Target, a site-specific integrase from Alphaproteobacteria (possibly a single domain of it): MAGRQAKILTSGELRRLLAHTRRSPTPERDRVIVLLSVRAGLRACEIAGLDWSMVTDARGQVSNIIELRDAIAKKGSGRRIPIHPELSQALVKLAPKALRIGPVVRSLRGGGMRANSIVNWFSCAFHAIGADGCSSHSGRRTFVTAAAKAAHRAGASLRDVQLLAGHQSIETTQRYIDGDSRAQHRLVHTL

Starting binder, a 116-residue nanobody: EVQLVESGGGQVETGGSLRLSCQASGSTSSIQAMAWFRQRPGKEREFVATIFLRSGETTYGSSVKGRFTISRDNAKSTVYLQMNSLKPEDTAVYYCYAVSRNYSSWGQGTQVTVSS

A model of the two together, with the target as the first chain:
């Protein structure tokens, strides 16, 4: 257990964070930053490196899956992440189809936003909304936790959560799972 | 790395026409697409038209389709916006935008005013 794990976002904190993006000079971009973290579980370095080619089809339409390439993933852990409807809508609004070229998240000068700038963006945003203990890792931790809790209902396994998170070891994914007596009761009754 | 200079703005009566130009300079060979955006008074900047420089494929915003035409002259590193059947609601600052994989750039804008 790392001693400095970022806090998971409550639904209220997520709502305030998204409201904060609407007051930004770049509201569509900043909303995408938040949703890449919370709905796709991307790390700050992966958000910074995300290219439109990883989220669009050959015609430039937003696809149903993120093809995260090894080159931008931590330790070469490229992976395929289905795109949540909220994230899909935010990507469509961020840029017209014809302009979905290069970095998804651009700085005001037009190049890709750096990973450190995304970390700082989250730090400032969480301070502004009073979300003590949250950081650029909070959205990803929220994503993995929610995926682990929802896995049985979706017909998915812990392996599916591991693959979505890009975890090298299943032991890392297991830390998001608690025993649930109601679930255990249901499991036994399905045998 | 890429500088964009718009020209051709001005005042015109309803029903009239204007042609905007945007000339790119600098590292222009890397530009994949160029576009026009506009900002009407009190409104957010909105998409008008774009052209892929290699293929010539174009896309238009719904409010201008059929009235505006974007075109290119790759030898001059220039794109044009032909604006026909102008309406007072077309009054805006028109901005040129250029994009490549690793860079994007905005022009300074040119004013178009359509009088009734």

Residues are numbered sequentially along each chain, with no antibody numbering scheme. The site lies in the target's loops and comprises D51, P96, A98, L99, I101, G102, P103, R106 and R109 through G112. Every structure and outcome here is computed rather than measured, so real binding may differ.

At the outset, binder A35, F37 and Y97 rest against target L99, binder F47 against target P96, binder T50 and F52 against target A98, and binder Q32 and V99 against target I101. In CDR3, R101 forms a salt bridge with target D51, while S100 and S104 hydrogen-bond to target R106 and G110, respectively. All mutations are in the binder, and each mutant is compared with the parent sequence, meaning the best design so far.

## Mutant 1

Should V99->I with N102->S, both in CDR3, be considered a predicted gain-of-binding mutant?

Prediction: Yes, it gains a great deal. V99 lies against target I101, and isoleucine, one carbon larger, keeps that contact while also reaching target R106. S102 grazes target R106 and G111 as the asparagine does, and now G110 too. Fuller packing at 99 is a plausible cause, though the mutations are not tested separately. This mutant becomes the parent sequence.

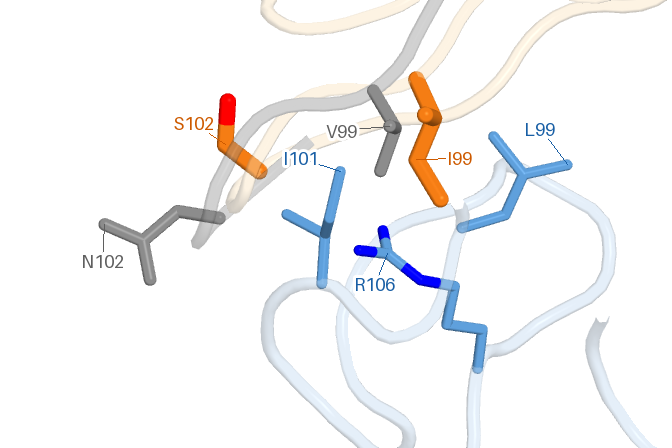
V99->I and N102->S near target L99, I101 and R106, with old side chains gray, new ones orange and target residues blue. Here and below, any dashes link polar atoms that lie close in one sampled model; a bond that most other predictions lack is treated as absent in the text.

## Mutant 2

Briefly: what do Y103->F and S104->I in CDR3 do to predicted binding?

Prediction: They improve it. In the parent sequence S104 only brushes the target, whereas I104 settles against target R106 and G110. F103 gives up the tyrosine's backbone hydrogen bond to target R106, but binder R101 gains one. Binder S102 also gains a main-chain hydrogen bond with target G111, and binder T59 meets target A98. The pair may seat the whole loop better, and both mutations are carried forward.

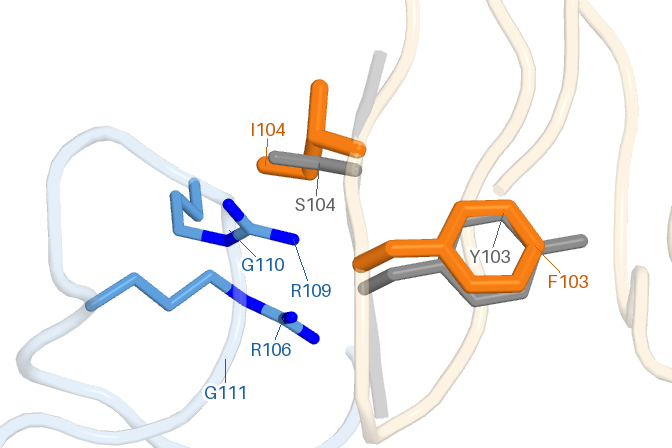
Y103->F and S104->I beside target R106, R109, G110 and G111.

## Mutant 3

Is the CDR3 mutant R101->S, F103->L expected to bind more tightly than the parent sequence?

Prediction: No, much less tightly. R101 supplies the salt bridge to target D51, a contact with target G102 and a backbone hydrogen bond to target R106. Short, uncharged serine keeps only glancing contacts. L103 touches the target lightly, as F103 does, so the missing arginine is the likelier cause. The parent sequence stays.

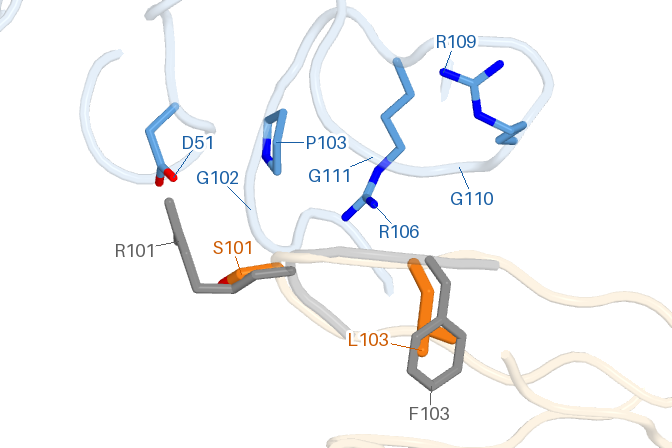
R101->S and F103->L with target D51, G102, P103, R106 and R109 through G111.

## Mutant 4

True or false: S102->N with I104->L, in CDR3, strengthens predicted binding.

Prediction: False; binding gets weaker. N102 keeps serine's main-chain hydrogen bond with target G111. L104 still meets target G110 but loses isoleucine's contact with target R106. Leucine branches farther from the backbone, so shape may matter here, although the asparagine could also contribute. Neither mutation is kept.

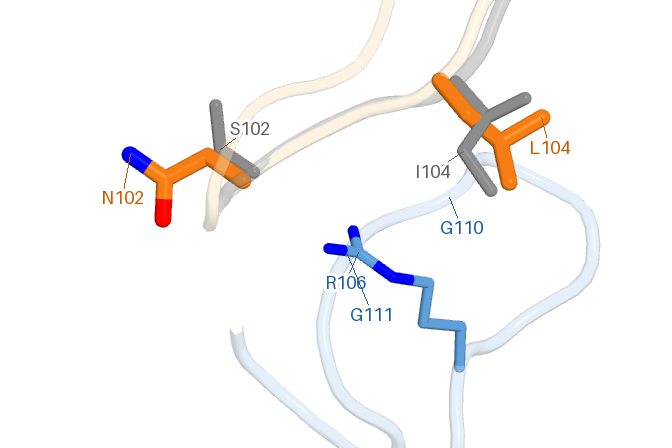
S102->N and I104->L beside target R106, G110 and G111.

## Mutant 5

Relative to the parent sequence, is F52->M in CDR2 with S102->Q in CDR3 modelled as a tighter or a looser binder?

Prediction: Neither; affinity about matches. F52 now rests against target I101, while methionine only skims it and target A98. A new contact between binder T50 and target L99 may compensate. Q102 preserves the bond with target G111, which uses backbone atoms alone. The parent sequence is retained.

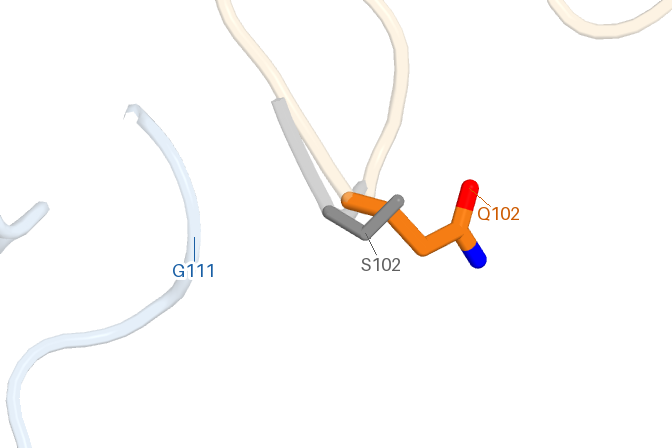
S102->Q next to target G111.

## Mutant 6

What is the best estimate: does Y97->K with F103->L, in CDR3, strengthen, weaken or preserve binding?

Prediction: It weakens binding greatly, by this estimate. No reliable bound arrangement emerges, so the new contacts are unknown. In the parent sequence Y97 lies against target L99, while F103 is peripheral. Replacing an aromatic ring with a charged chain beside a leucine is plausibly the main cost. Both mutations are dropped.

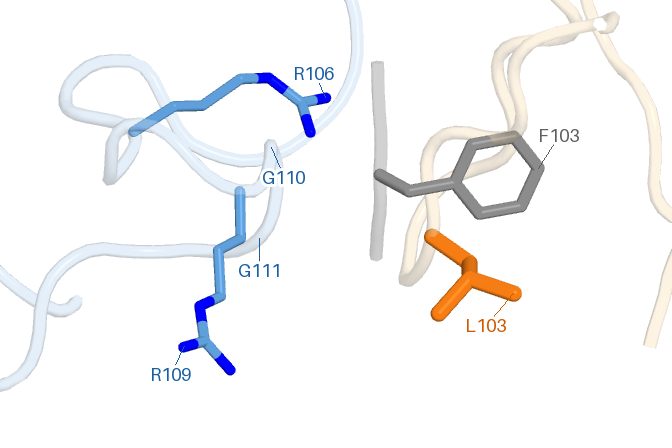
F103->L near target R106, R109, G110 and G111.

## Mutant 7

Does F52->L in CDR2 with S102->P in CDR3 count as a predicted gain of binding?

Prediction: No, it loses heavily. The complex cannot be placed with any certainty. F52 normally contacts target I101, and the backbone of S102 bonds with target G111. Proline lacks an amide hydrogen and restricts the backbone, which could disrupt that pairing, but the leucine's share is unknown. The parent sequence stands.

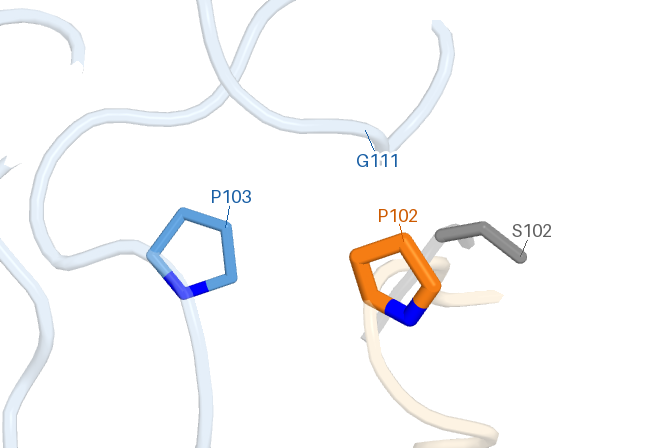
S102->P with target P103 and G111.

## Mutant 8

In short, how do T50->D in CDR2 and I99->R in CDR3 affect computed binding?

Prediction: They impair it severely. The mutant has no dependable docked structure. T50 sits lightly by target A98 and L99, and I99 fits against target I101 and R106. Both mutations bring charge to a largely nonpolar patch, and the new arginine may also repel target R106. Neither is carried forward.

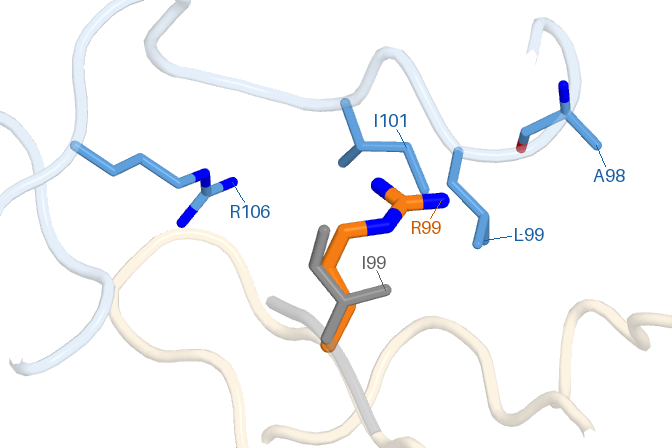
I99->R, laid onto the parent sequence's pose, with target A98, L99, I101 and R106.

## Mutant 9

With T59->N in CDR2 and F103->Y in CDR3, is the nanobody predicted to hold the target more tightly?

Prediction: No, less tightly. N59 meets target A98 as threonine does, and Y103 makes the same faint contacts as phenylalanine. Binder R101 loses its contact with target G102, but otherwise the contacts explain little. The parent sequence is unchanged.

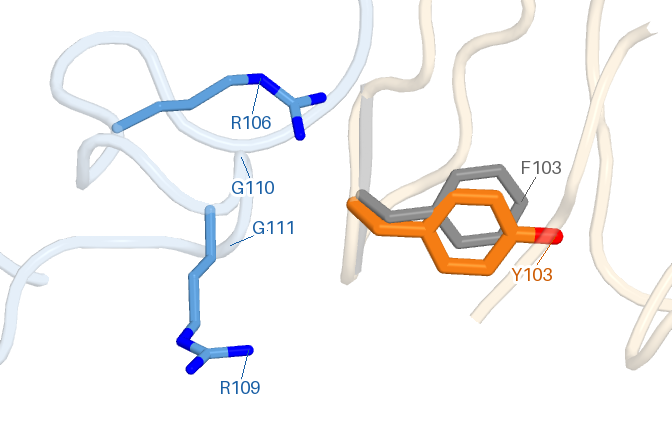
F103->Y beside target R106, R109, G110 and G111.

## Mutant 10

True or false: the CDR3 mutations Y97->M and I104->E are expected to strengthen binding.

Prediction: False; binding gets much weaker. Yet M97 still meets target L99, E104 still meets target R106 and G110, and the backbone hydrogen bond to target R106 merely passes from binder R101 to F103. These contacts do not account for so large a loss. Methionine may cover the leucine less well than a ring, and glutamate forms no salt bridge to repay its partial burial. Both are discarded.

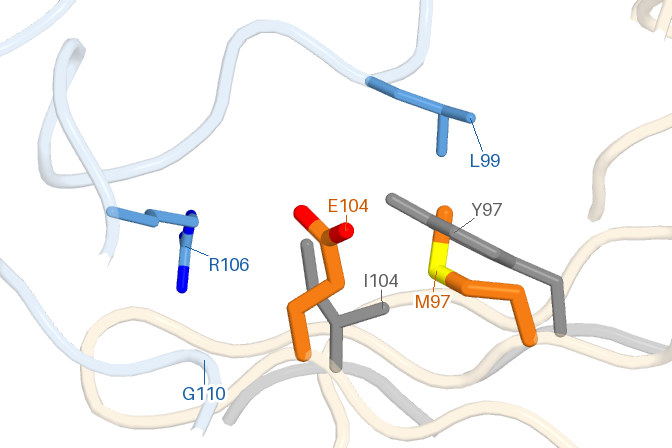
I104->E and Y97->M with target L99, R106 and G110.

## Mutant 11

Is I99->L with R101->Q, in CDR3, a tighter or a looser binder than the parent sequence in the model?

Prediction: Looser. Binder L99 keeps target I101 but trades target R106 for target L99, and binder Q32 gains contact with target I101. Q101 retains the backbone hydrogen bond to target R106 but loses target G102 and the salt bridge to target D51. As in mutant 3, the lost charge is a likely contributor. The parent sequence stays.

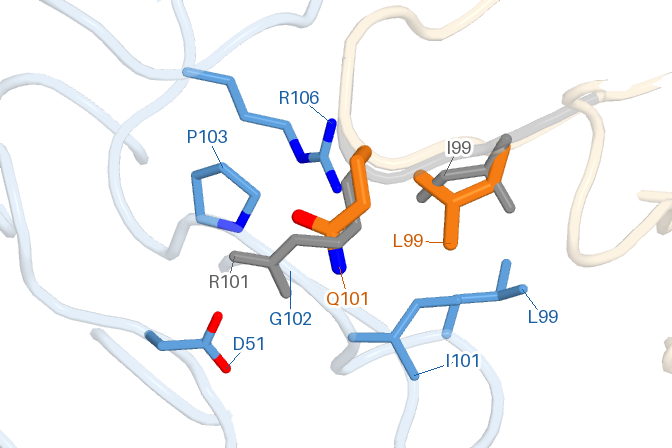
R101->Q and I99->L among target D51, L99, I101, G102, P103 and R106.

## Mutant 12

Would you estimate that A33->V in CDR1 with T50->S in CDR2 strengthens, weakens or preserves binding?

Prediction: It roughly preserves binding, by this estimate. A33 just grazes target I101, while valine presses against both it and target L99. However, binder A35 loses target L99, so packing may simply be redistributed. S50 stays as lightly engaged with target A98 and L99 as threonine. Neither mutation is adopted.

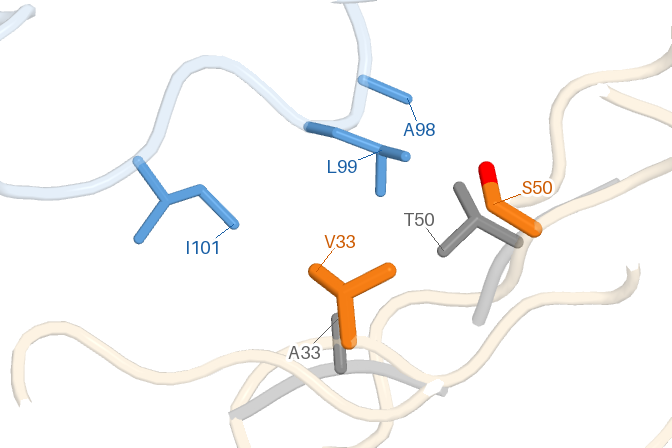
A33->V and T50->S near target A98, L99 and I101.

## Mutant 13

Should F52->H with T59->P, both in CDR2, be classed as a gain-of-binding mutant in the model?

Prediction: Yes, it gains binding. H52 exchanges phenylalanine's contact with target I101 for a hydrogen bond to the backbone of target A98, something a phenyl ring cannot offer. P59 keeps threonine's contact with target A98 and may stiffen the binder there. Either or both could explain the gain. This mutant becomes the parent sequence.

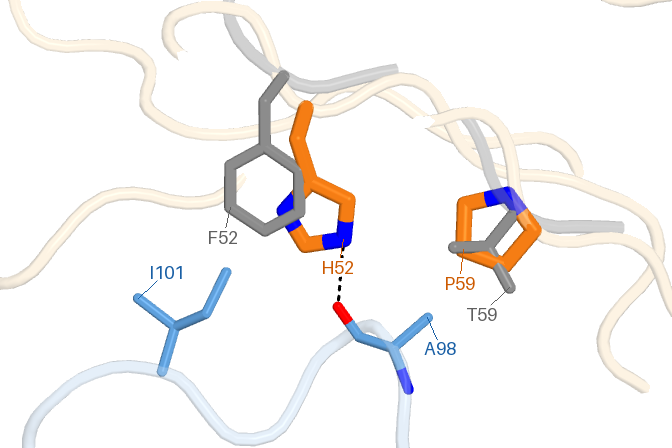
F52->H and T59->P beside target A98 and I101.

## Mutant 14

Briefly: E57->A in CDR2 plus I104->T in CDR3, and predicted binding?

Prediction: No appreciable effect. Neither glutamate nor alanine at 57 makes a lasting target contact. I104 now leans on target R106, and T104 meets both R106 and G110. Threonine shares isoleucine's branching at the beta carbon, which may matter more here than being nonpolar. The parent sequence is retained.

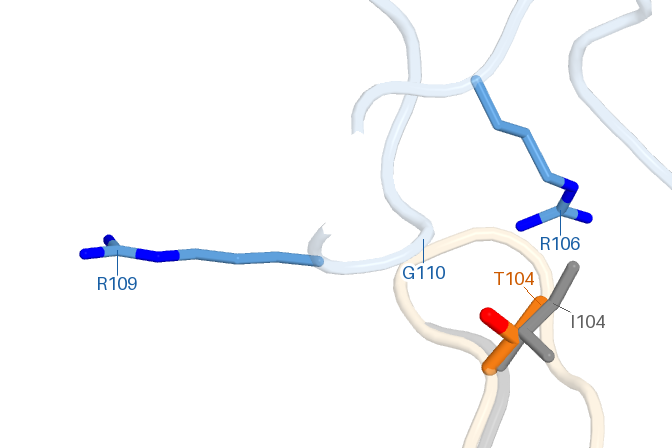
I104->T near target R106, R109 and G110.

## Mutant 15

Does the CDR3 mutant I99->T, F103->L bind more tightly than the parent sequence, as modelled?

Prediction: No, less tightly. I99 fits closely against target I101 and R106, whereas the smaller, more polar threonine only skims them and target L99. L103 remains peripheral. Binder H52 gains contact with target A98, but binder R101 loses its backbone hydrogen bond to target R106. An underfilled position 99 is a reasonable explanation, though not an isolated one. Neither mutation is kept.

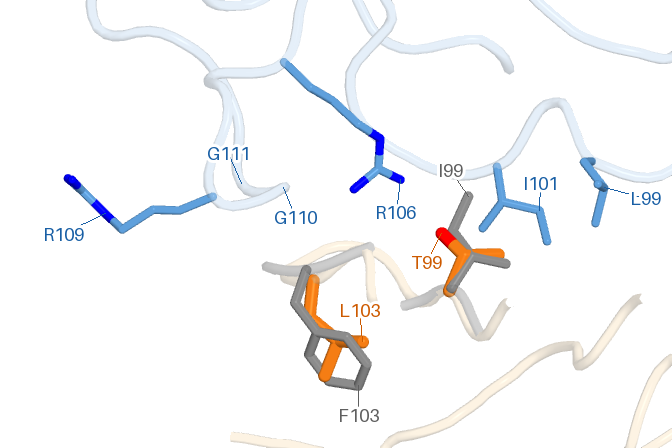
I99->T and F103->L with target L99, I101, R106 and R109 through G111.

## Mutant 16

True or false: Y97->N with F103->Y, in CDR3, strengthens computed binding.

Prediction: False; binding gets far weaker. N97 hardly reaches target L99, and binder A35 and F47 lose that leucine too. Binder H52 shifts to target I101, giving up its hydrogen bond to target A98. Since Y103 keeps phenylalanine's light contacts, removing the ring at 97 probably loosens the cluster around the leucine. The parent sequence stands.

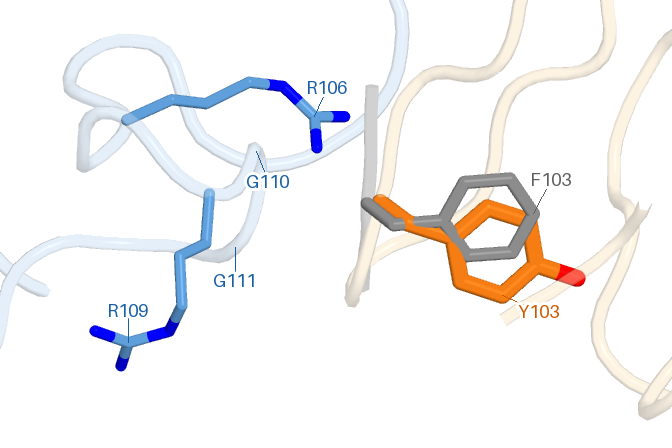
F103->Y next to target R106, R109, G110 and G111.

## Mutant 17

Compared with the parent sequence, is Y97->W with S102->Y, in CDR3, expected to be tighter or looser?

Prediction: Much looser. The model finds no trustworthy complex. Both side chains grow, at positions where Y97 meets target L99 and S102 pairs with the backbone of target G111. Crowding at either could be responsible, and an aromatic ring at 97 is evidently no guarantee. Both mutations are dropped.

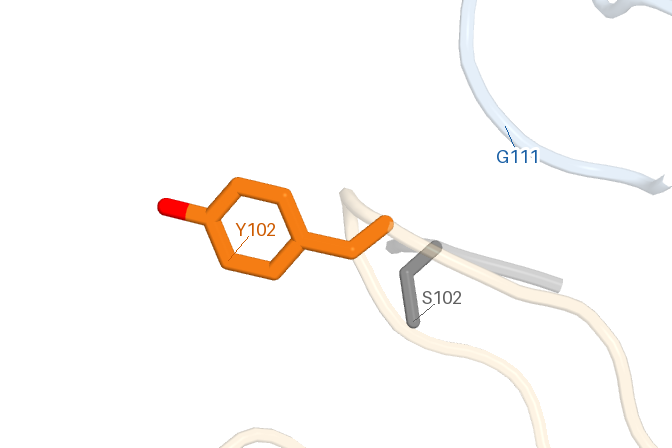
S102->Y beside target G111.

## Mutant 18

By the best estimate, does T50->F with H52->I, in CDR2, strengthen, weaken or preserve binding?

Prediction: It weakens binding sharply, by this estimate. Where threonine makes slight contact, F50 presses against target A98, L99 and I101. But binder A35 and F47 lose target L99, and binder F37 loses target P96, suggesting that the ring wedges the surfaces apart. I52 forfeits histidine's hydrogen bond to target A98 and has no stable contact. The parent sequence stays.

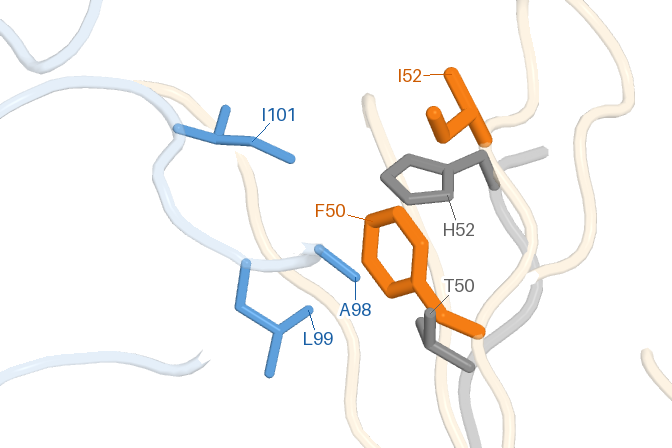
T50->F and H52->I near target A98, L99 and I101.

## The resulting design

The best design overall is mutant 13, which carries F52->H, T59->P, V99->I, N102->S, Y103->F and S104->I. It is predicted to bind far better than the starting nanobody, and its interface is modelled with confidence.

Final sequence: EVQLVESGGGQVETGGSLRLSCQASGSTSSIQAMAWFRQRPGKEREFVATIHLRSGETPYGSSVKGRFTISRDNAKSTVYLQMNSLKPEDTAVYYCYAISRSFISWGQGTQVTVSS

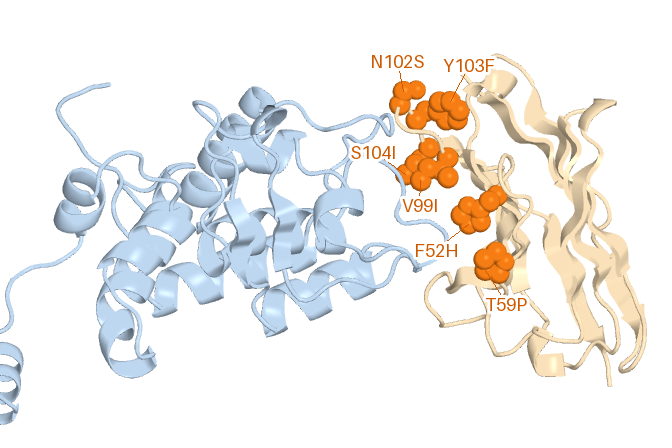
The whole final complex, with the target pale blue, the binder pale orange and side chains that differ from the start as orange spheres.

## What this target wants

Because the mutations come in pairs, single-position preferences are inferences. The predictions favor a close, nonpolar fit around target P96, A98, L99 and I101, supplied by binder Q32, A35, F37, F47, Y97 and I99. Every mutant that replaces Y97 fares far worse, and isoleucine at 99 is preferred for spanning target I101 and R106. In CDR2, they favor a small residue at 50, with H52 hydrogen-bonding to target A98 and P59 resting against it.

Along CDR3, they favor R101 for its salt bridge to target D51, and a backbone free to bond with target R106 and G111 through binder positions 100 to 102. Serine or glutamine suits 102, phenylalanine is the best-supported choice at 103 despite its light contacts, and beta-branched isoleucine or threonine suits 104.

The predictions argue against new charges in the nonpolar patch, losing the arginine at 101, proline or tyrosine at 102, and bulk at 50 that displaces neighboring contacts.